Side-chain changes in a minibinder against a Bacillus YopX domain protein

The target was a YopX protein domain-containing protein from Bacillus. Its binding site spanned several strands, the adjoining loops and a little helix, presenting aromatic side chains among charged ones.

Target sequence: MNQPKFRGFSLETNSWHYGYGWKVSDDKALLYTNSTPIECELGSMGQYTGINDKNSKEAYNGDLFYWRGELRKVVFREDKGAFMAVKVKGYQSYFYLNDLADRFEIIGNNTENHDLPKEISNLTN

Starting minibinder, 63 residues: MTEEEKIELVMELGRKLFKELKEAGKAVEEEIDKEVAKSAKENGFNKEYKDVLSDTMYQLYLA

Modelled complex:
Amino acid sequence: MNQPKFRGFSLETNSWHYGYGWKVSDDKALLYTNSTPIECELGSMGQYTGINDKNSKEAYNGDLFYWRGELRKVVFREDKGAFMAVKVKGYQSYFYLNDLADRFEIIGNNTENHDLPKEISNLTN
Amino acid sequence: MTEEEKIELVMELGRKLFKELKEAGKAVEEEIDKEVAKSAKENGFNKEYKDVLSDTMYQLYLA
């Protein structure tokens, strides 16, 4: 990907928006789109990783998926200079997200699925 | 022995097992999964150590 792409969740519209840049404005994010800027929840902001899941869904920072039976989160690792898939629980184990391209299925994100750890706990009983 | 030292030993085992699979021409997902299950059972690994073993082998497989 040659141009950055970003997402943010707007409580006003109760929906995701996509833009080409954003900045912090007070306690919110101001996401720049092709129309008027959109005020988004600061904790929802994420960058497109350039990597897609097995259904061609674009993976963003903060997305969640299972890999080898464990829930993993897409994060940017500054020490690696790369987007990684890291385990949500247990010993920190990670994969380069690019190594998993087209091999995973996004099941949620850390904004909409804050209850996902509870569901996983129930499922692993 | 510390928990970090135990995890490093599990990772060393994973690297060894992957090298053996690769040398035998068996470095494929089905054989990796079989070897992880076999070695975890033989060593009495809990879920966390089994996951460390599996992830170590898959990191090499995907590299």
């Amino acid at each position: 990907m040659n141009q950055p792409k970003f997402r943010g969740f707007s409580l006003e519209t109760n929906s995701w928006h996509y833009g080409y840049g954003w900045k912090v404005s007070d306690d919110k994010a101001l996401l720049y789109t092709n129309s008027t800027p959109i005020e988004c929840e600061l904790g929802s902001m994420g960058q497109y990783t350039g990597i897609n899941d097995k259904n061609s869904k674009e993976a963003y920072n903060g997305d969640l998926f299972y890999w080898r039976g464990e829930l993993r989160k897409v994060v940017f690792r500054e020490d690696k200079g790369a987007f990684m898939a890291v385990k949500v629980k247990g010993y920190q184990s990670y994969f380069y997200l690019n190594d998993l391209a087209d091999r995973f299925e996004i099941i949620g994100n850390n904004t909409e699925n804050h209850d996902l750890p509870k569901e996983i706990s129930n499922l692993t009983n | 022995m510390t928990e970090e030292e135990k995890i490093e030993l599990v990772m060393e085992l994973g690297r060894k097992l992957f090298k053996e699979l690769k040398e035998a021409g068996k470095a494929v997902e089905e054989e990796i999964d079989k070897e992880v299950a076999k070695s975890a059972k033989e060593n009495g690994f809990n879920k966390e150590y089994k996951d460390v073993l599996s992830d170590t082998m898959y990191q090499l497989y995907l590299a």

The binder lay with its third helix across target residues Glu70, Arg72, Tyr91, Ser93, Tyr94, Phe95 and Asp99. Its second helix faced the target's Arg68 and Arg103, and its first reached Tyr91. All structures and effects on binding here were computational calls from a model's view of the interface, not measurements. Each round changed the parent sequence, meaning the best design up to that point, and every change was in the binder.

Round 1 made I7M in the first helix, where Ile7 rested against Tyr91 in a target loop. Judged against the parent sequence, it conferred about the same predicted binding and was not kept. Methionine met the same tyrosine, suggesting that a flexible hydrophobic chain served as well as a branched one.

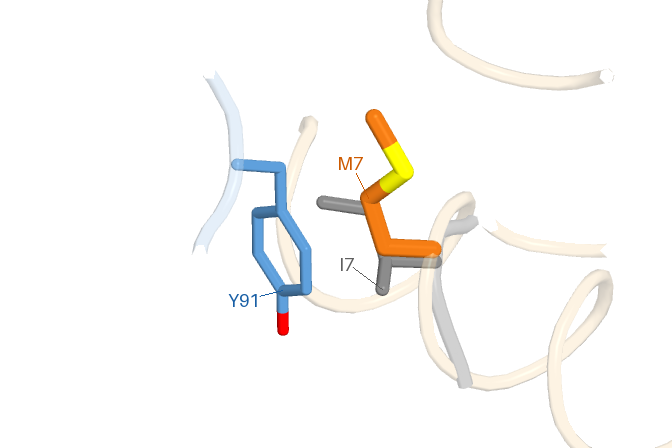
I7M beside target Tyr91, with the old side chain in gray, the new one in orange and the target in blue. Here and below, any dashes link polar atoms that lie close in one sampled model; some don't hold up in repeat predictions, and the text doesn't count them.

Round 2 tried I7Y, again replacing the isoleucine that touched target Tyr91. If tested, this variant would be expected to come out level with the parent sequence, so Ile7 stayed. The new ring also lay against Tyr91, and its extra bulk apparently brought no net benefit.

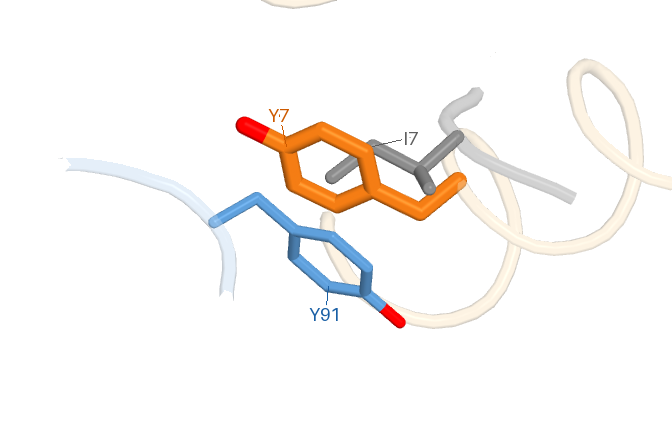
I7Y next to target Tyr91.

Round 3 introduced L62V near the end of the third helix, where Leu62 contacted target Phe95 and Asp99. The change had a roughly neutral influence on modelled binding and was set aside. Valine kept those neighbours and added target Leu100 and Arg103, while binder Glu29 lost its salt bridge to Arg103. The gains and the loss may have cancelled.

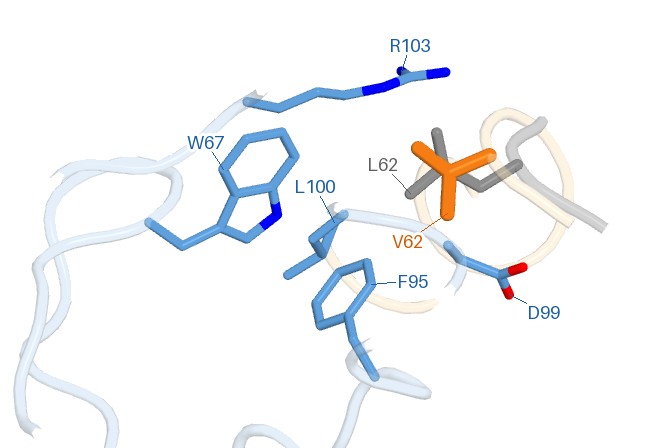
L62V among target Trp67, Phe95, Asp99, Leu100 and Arg103.

Round 4 made L62F, replacing the same leucine beside target Phe95 and Asp99. In the prediction this looked like a far better binder, and it became the parent sequence. Phe62 touched target Trp67, Phe95, Asp99 and Leu100, so a broad aromatic ring probably filled this largely hydrophobic patch better than leucine or valine. Elsewhere, binder Tyr58 gained contact with Trp67, and binder Glu29 paired with target Arg68. Target Glu70 lost its salt bridge with binder Lys47 and now sat near the like charge of binder Asp55.

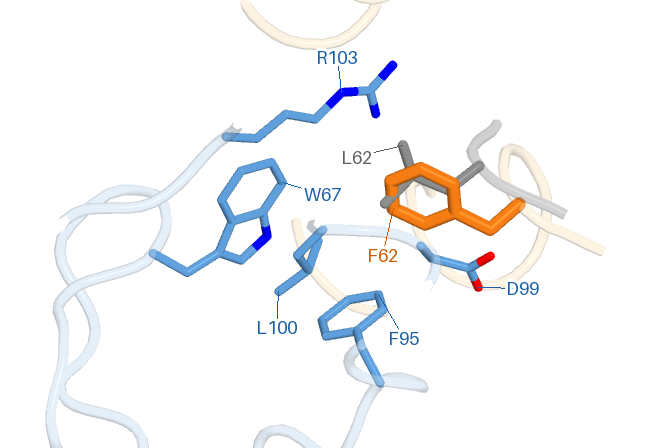
L62F with target Trp67, Phe95, Asp99, Leu100 and Arg103.

Round 5 tried D55E in the middle of the third helix. Besides lying near target Glu70, Asp55 formed a salt bridge with Arg72, hydrogen-bonded to Ser93 and touched Phe95. The change severely impaired predicted binding and was dropped. Glutamate retained Ser93 and Phe95 but lost Arg72, and a restored bridge from binder Lys47 to Glu70 did not compensate. The extra methylene likely put the carboxylate out of register with the arginine.

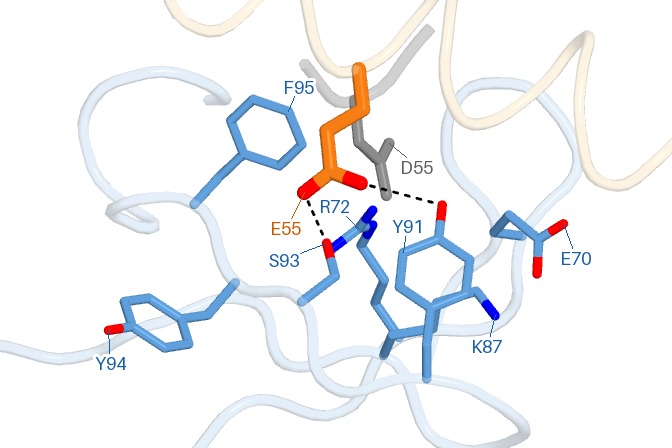
D55E with nearby target residues, including Glu70, Arg72, Ser93 and Phe95.

Round 6 made Q59Y one helical turn along, where Gln59 hydrogen-bonded to the backbone of target Tyr94 and leaned on Phe95. Compared with the parent sequence, the variant showed a large loss of computed affinity and was discarded. The model could not place it reliably, so its contacts were unknown. Tyrosine may have been too bulky for a position so close to the target backbone.

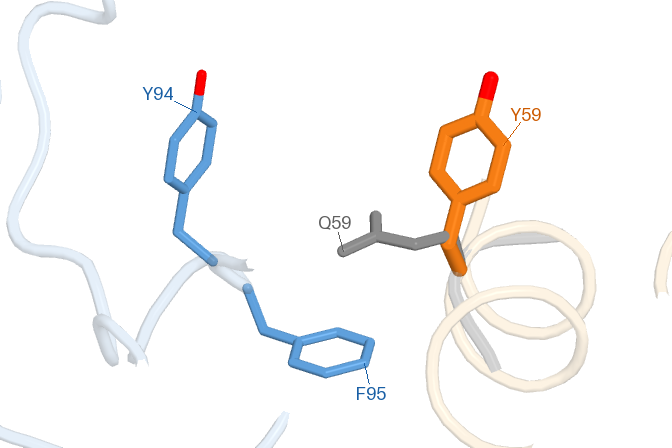
Q59Y laid onto the parent's pose, beside target Tyr94 and Phe95.

Round 7 combined Y58D+F62K. Tyr58 lay against target Trp67, Arg68 and Phe95 and hydrogen-bonded to Arg68, while Phe62 covered the patch from Trp67 to Leu100. Judged against the parent sequence, the pair conferred greatly diminished predicted binding and was not kept. No trustworthy bound arrangement emerged. Trading both rings for charges plausibly stripped away hydrophobic contact, though the cost could not be divided between them.

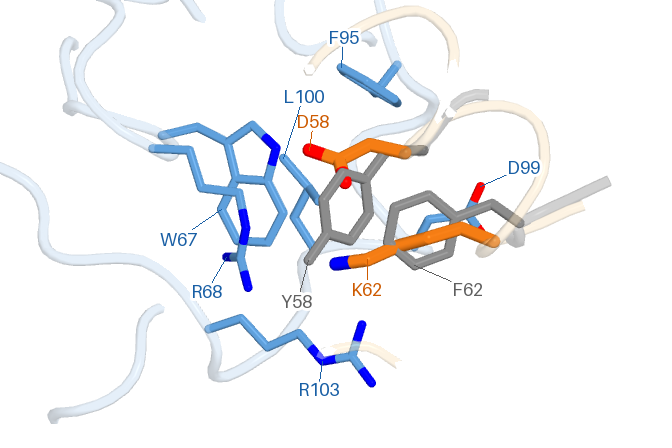
Y58D+F62K laid onto the parent's pose, near target Trp67, Arg68, Phe95 and Leu100.

Round 8 paired D55Q+Q59L, replacing the aspartate that engaged target Arg72 and Ser93 and the glutamine bonded to the Tyr94 backbone. The variant was predicted to finish far behind the parent sequence, which stayed in place. Its position on the target was uncertain. Glutamine lacks the charge for a salt bridge and leucine's side chain cannot hydrogen-bond, so either change could have contributed.

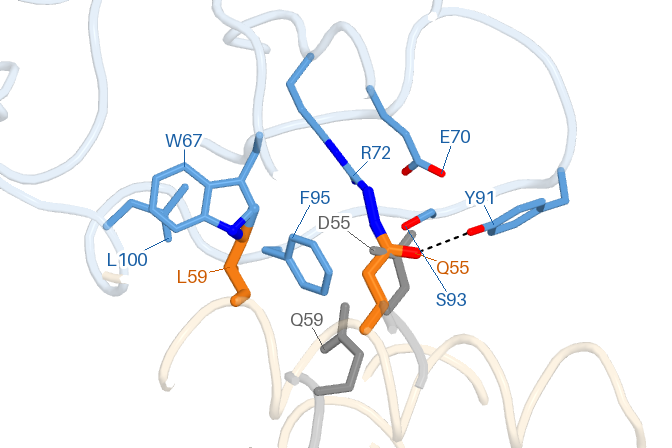
D55Q+Q59L with target residues including Glu70, Arg72, Ser93 and Phe95.

Round 9 made D55L alone, at the same contact with target Arg72, Ser93 and Phe95. It strongly disfavored modelled binding and was dropped. Again there was no dependable placement to inspect. Leucine branches much as aspartate does but is nonpolar, which suggested that shape alone could not satisfy the arginine and serine.

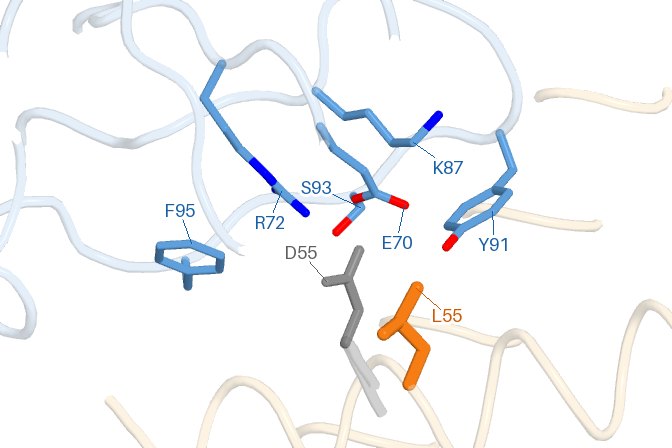
D55L with target residues including Arg72, Ser93 and Phe95.

Round 10 tried Y61W+F62A at the end of the third helix. Tyr61 had no consistent target contact, whereas Phe62 met Trp67, Phe95, Asp99 and Leu100. Computationally, this looked like a far worse binder than the parent sequence and was rejected. The model did not settle on a binding mode. Losing the Phe62 ring seemed the likelier cause, but the tryptophan was never tried separately.

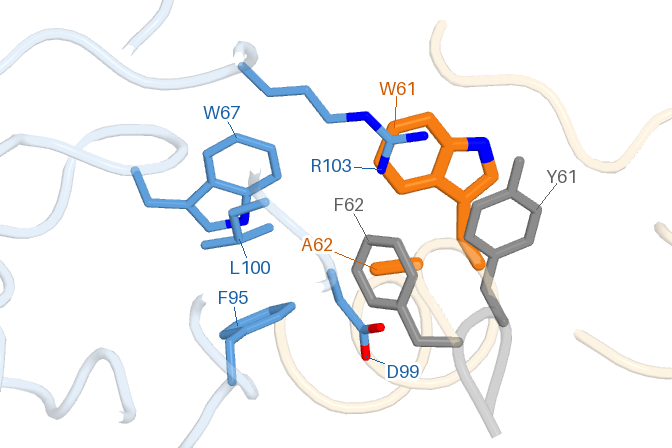
Y61W+F62A with target Trp67, Phe95, Asp99, Leu100 and Arg103.

Round 11 made D51A in the third helix, where Asp51 touched target Glu70, another acidic residue. The change improved predicted binding, and it joined L62F in the parent sequence. Alanine still contacted Glu70, so relief of charge repulsion was the likely reason. Binder Asp55 also no longer sat close to Glu70, and binder Asp33 settled against target Arg68.

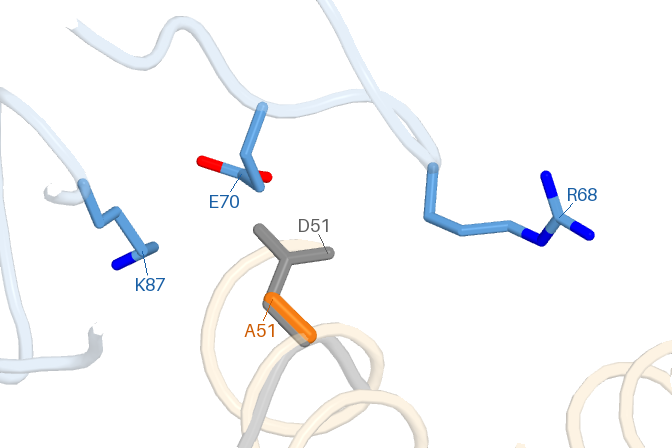
D51A near target Arg68, Glu70 and Lys87.

Round 12 combined A51S+Q59H. Ala51 touched target Glu70, and Gln59 contacted Phe95 and the Tyr94 backbone. Compared with the parent sequence, the variant showed a gain in computed affinity, and both changes were carried forward. Ser51 stayed against Glu70 and added a hydrogen bond to target Lys87. His59 preserved the glutamine's contacts and added a hydrogen bond to target Ser93. Either new bond could have helped, and histidine's smaller ring may have fitted where tyrosine's did not.

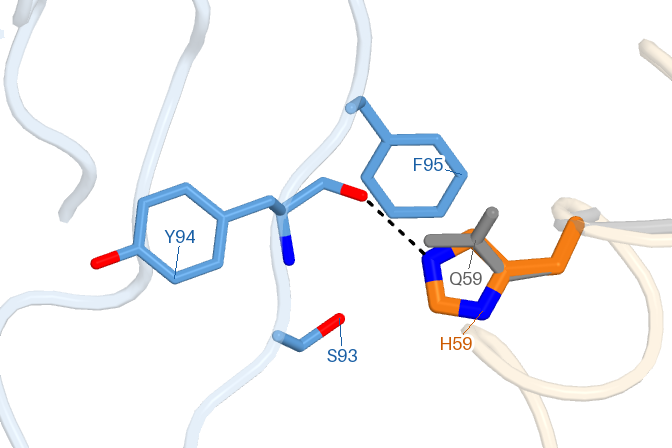
Q59H beside target Ser93, Tyr94 and Phe95.

Round 13 tried E48Y+S51E early in the third helix. Glu48 formed a salt bridge with target Lys87, touched Gly90 and hydrogen-bonded to the Tyr91 backbone, while Ser51 met Glu70 and Lys87. In a test, this variant would be expected to fall far behind the parent sequence, so it was dropped. Tyr48 lay against Gly90 and Tyr91 without the polar bonds, and Glu51 touched Glu70, Lys87 and Tyr91. Binder Ile7 and Met11 lost contact with Tyr91, and His59 lost its bond to target Ser93. Both the missing bonds and the return of an acid beside Glu70 were plausible causes.

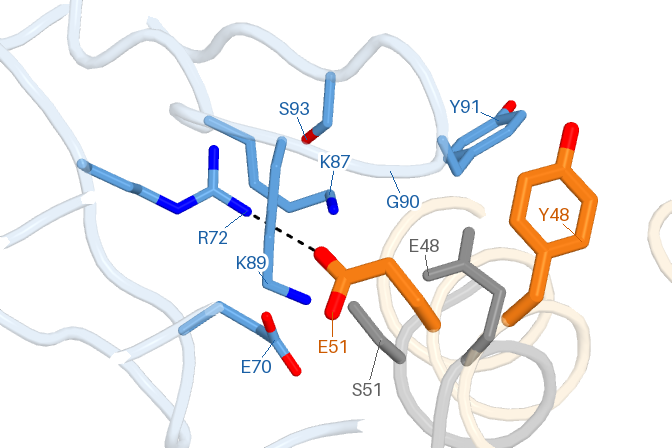
E48Y+S51E with target residues including Glu70, Lys87, Gly90 and Tyr91.

Round 14 made D33E in the second helix, where Asp33 rested against target Arg68 in a salt bridge. The change strongly disfavored predicted binding and was not kept. Glu33 made the same contacts, so these did not explain the drop. Further away, binder Glu48 gained contact with target Tyr91, Met11 lost it, and His59 lost its bond to target Ser93, perhaps because the longer side chain shifted the binder.

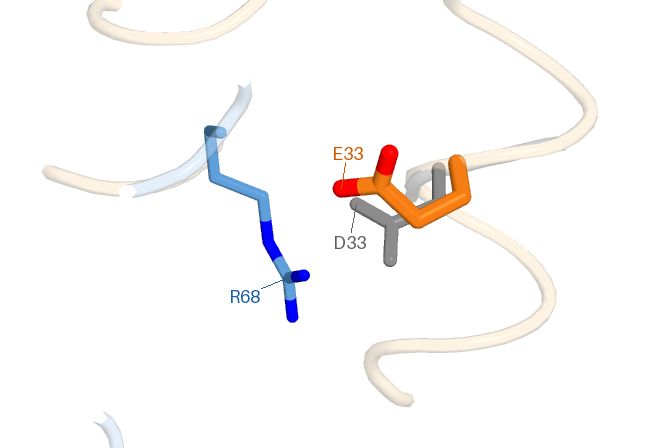
D33E beside target Arg68.

Round 15 paired K47H+Y58D in the third helix. Lys47 only grazed target Gly69 and Glu70, while Tyr58 engaged Trp67, Arg68 and Phe95. Against the parent sequence, the pair conferred much weaker modelled binding and was discarded. His47 hydrogen-bonded to Glu70, and Asp58 hydrogen-bonded to Trp67, formed a salt bridge with Arg68 and still touched Phe95. However, binder Glu29 lost Arg68, and binder Glu48 and Ser51 lost their bonds to target Lys87. The new polar contacts probably could not replace the tyrosine ring, although neither change was isolated.

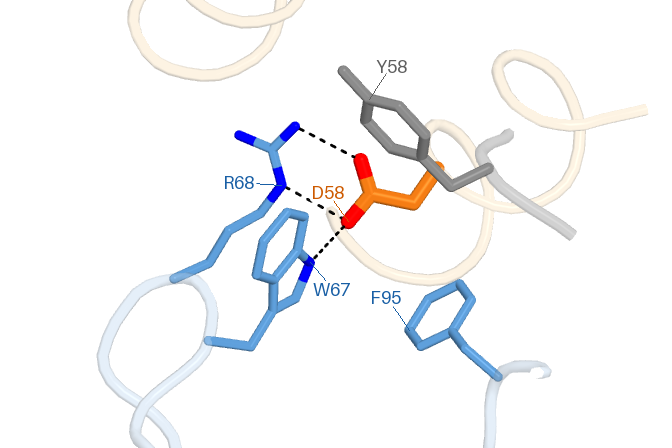
Y58D among target Trp67, Arg68 and Phe95.

Round 16 combined E29W+D55M. Glu29, in the second helix, formed salt bridges with target Arg68 and Arg103, and Asp55 engaged Arg72, Ser93 and Phe95. In the model this looked like a far worse binder, and the parent sequence stood. The binder sat differently, with Trp29 against target Asn14 and Met55 against target Ile107. Removing both acids may have left too little to hold it at the arginine-rich site.

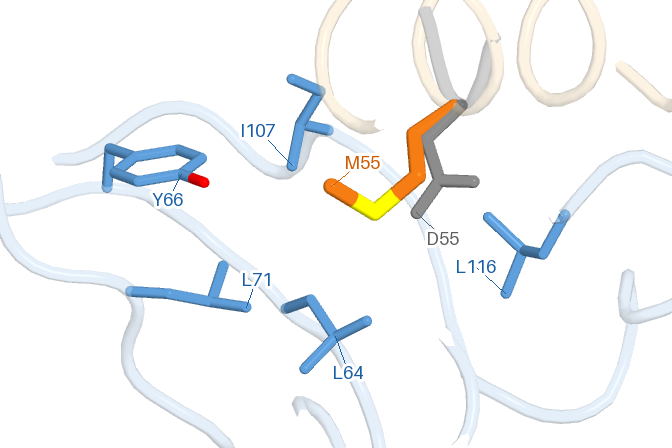
D55M, with the old binder laid onto the new pose, near target Leu64, Tyr66, Leu71, Ile107 and Leu116.

Round 17 made E29W by itself, replacing the glutamate paired with target Arg68 and Arg103. It impaired predicted binding, though less than the double change, and was not kept. Trp29 contacted target Trp67, Arg68 and Arg103, but this apparently did not repay the lost salt bridges. Binder Phe62 also lost Trp67, His59 lost its bond to target Ser93, and Met11 left target Tyr91 as Glu48 gained contact there.

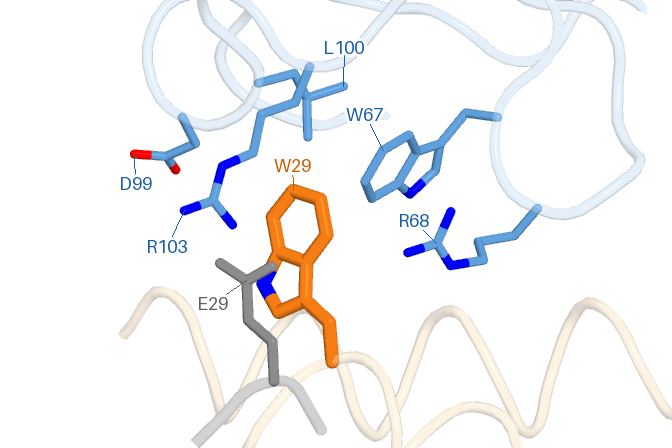
E29W with target Trp67, Arg68, Asp99, Leu100 and Arg103.

The best design overall came from round 12 and carried D51S+Q59H+L62F relative to the start. It was predicted to bind far better than the starting sequence, with a confidently modelled interface.

Final sequence: MTEEEKIELVMELGRKLFKELKEAGKAVEEEIDKEVAKSAKENGFNKEYKSVLSDTMYHLYFA

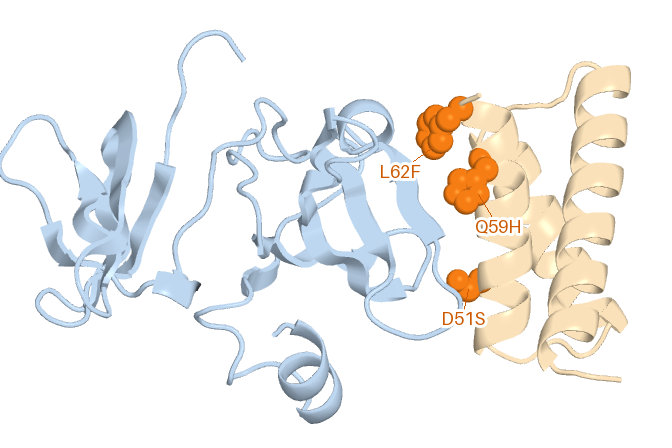
The whole final complex, with the target in pale blue, the binder in pale orange and the side chains that differ from the start as orange spheres.

For this target, the predictions favored an interface carried mainly by the binder's third helix, with aromatic side chains toward its end. Phe62 against target Trp67, Phe95 and Leu100 gave the largest computed gain, and Tyr58 lay alongside it, reaching target Arg68. The middle of the helix favored precise polar chemistry: aspartate at 55 for target Arg72 and Ser93, a hydrogen-bonding histidine or glutamine at 59 for the Tyr94 backbone, and a small uncharged serine or alanine at 51 beside Glu70. Around that core, the best design kept acids facing the target's bases, with Glu29 at Arg68 and Arg103, Asp33 at Arg68, and Glu48 at Lys87. Position 7 accepted isoleucine, methionine or tyrosine about equally.

The predictions argued against an acid at 51, tyrosine at 59, and hydrophobic replacements for Glu29 or Asp55. Variants that put a charge at 58 or 62, or alanine at 62, also fared poorly, though always alongside another change. Keeping the charge was not enough at either 33 or 55, where lengthening aspartate to glutamate carried a large predicted cost.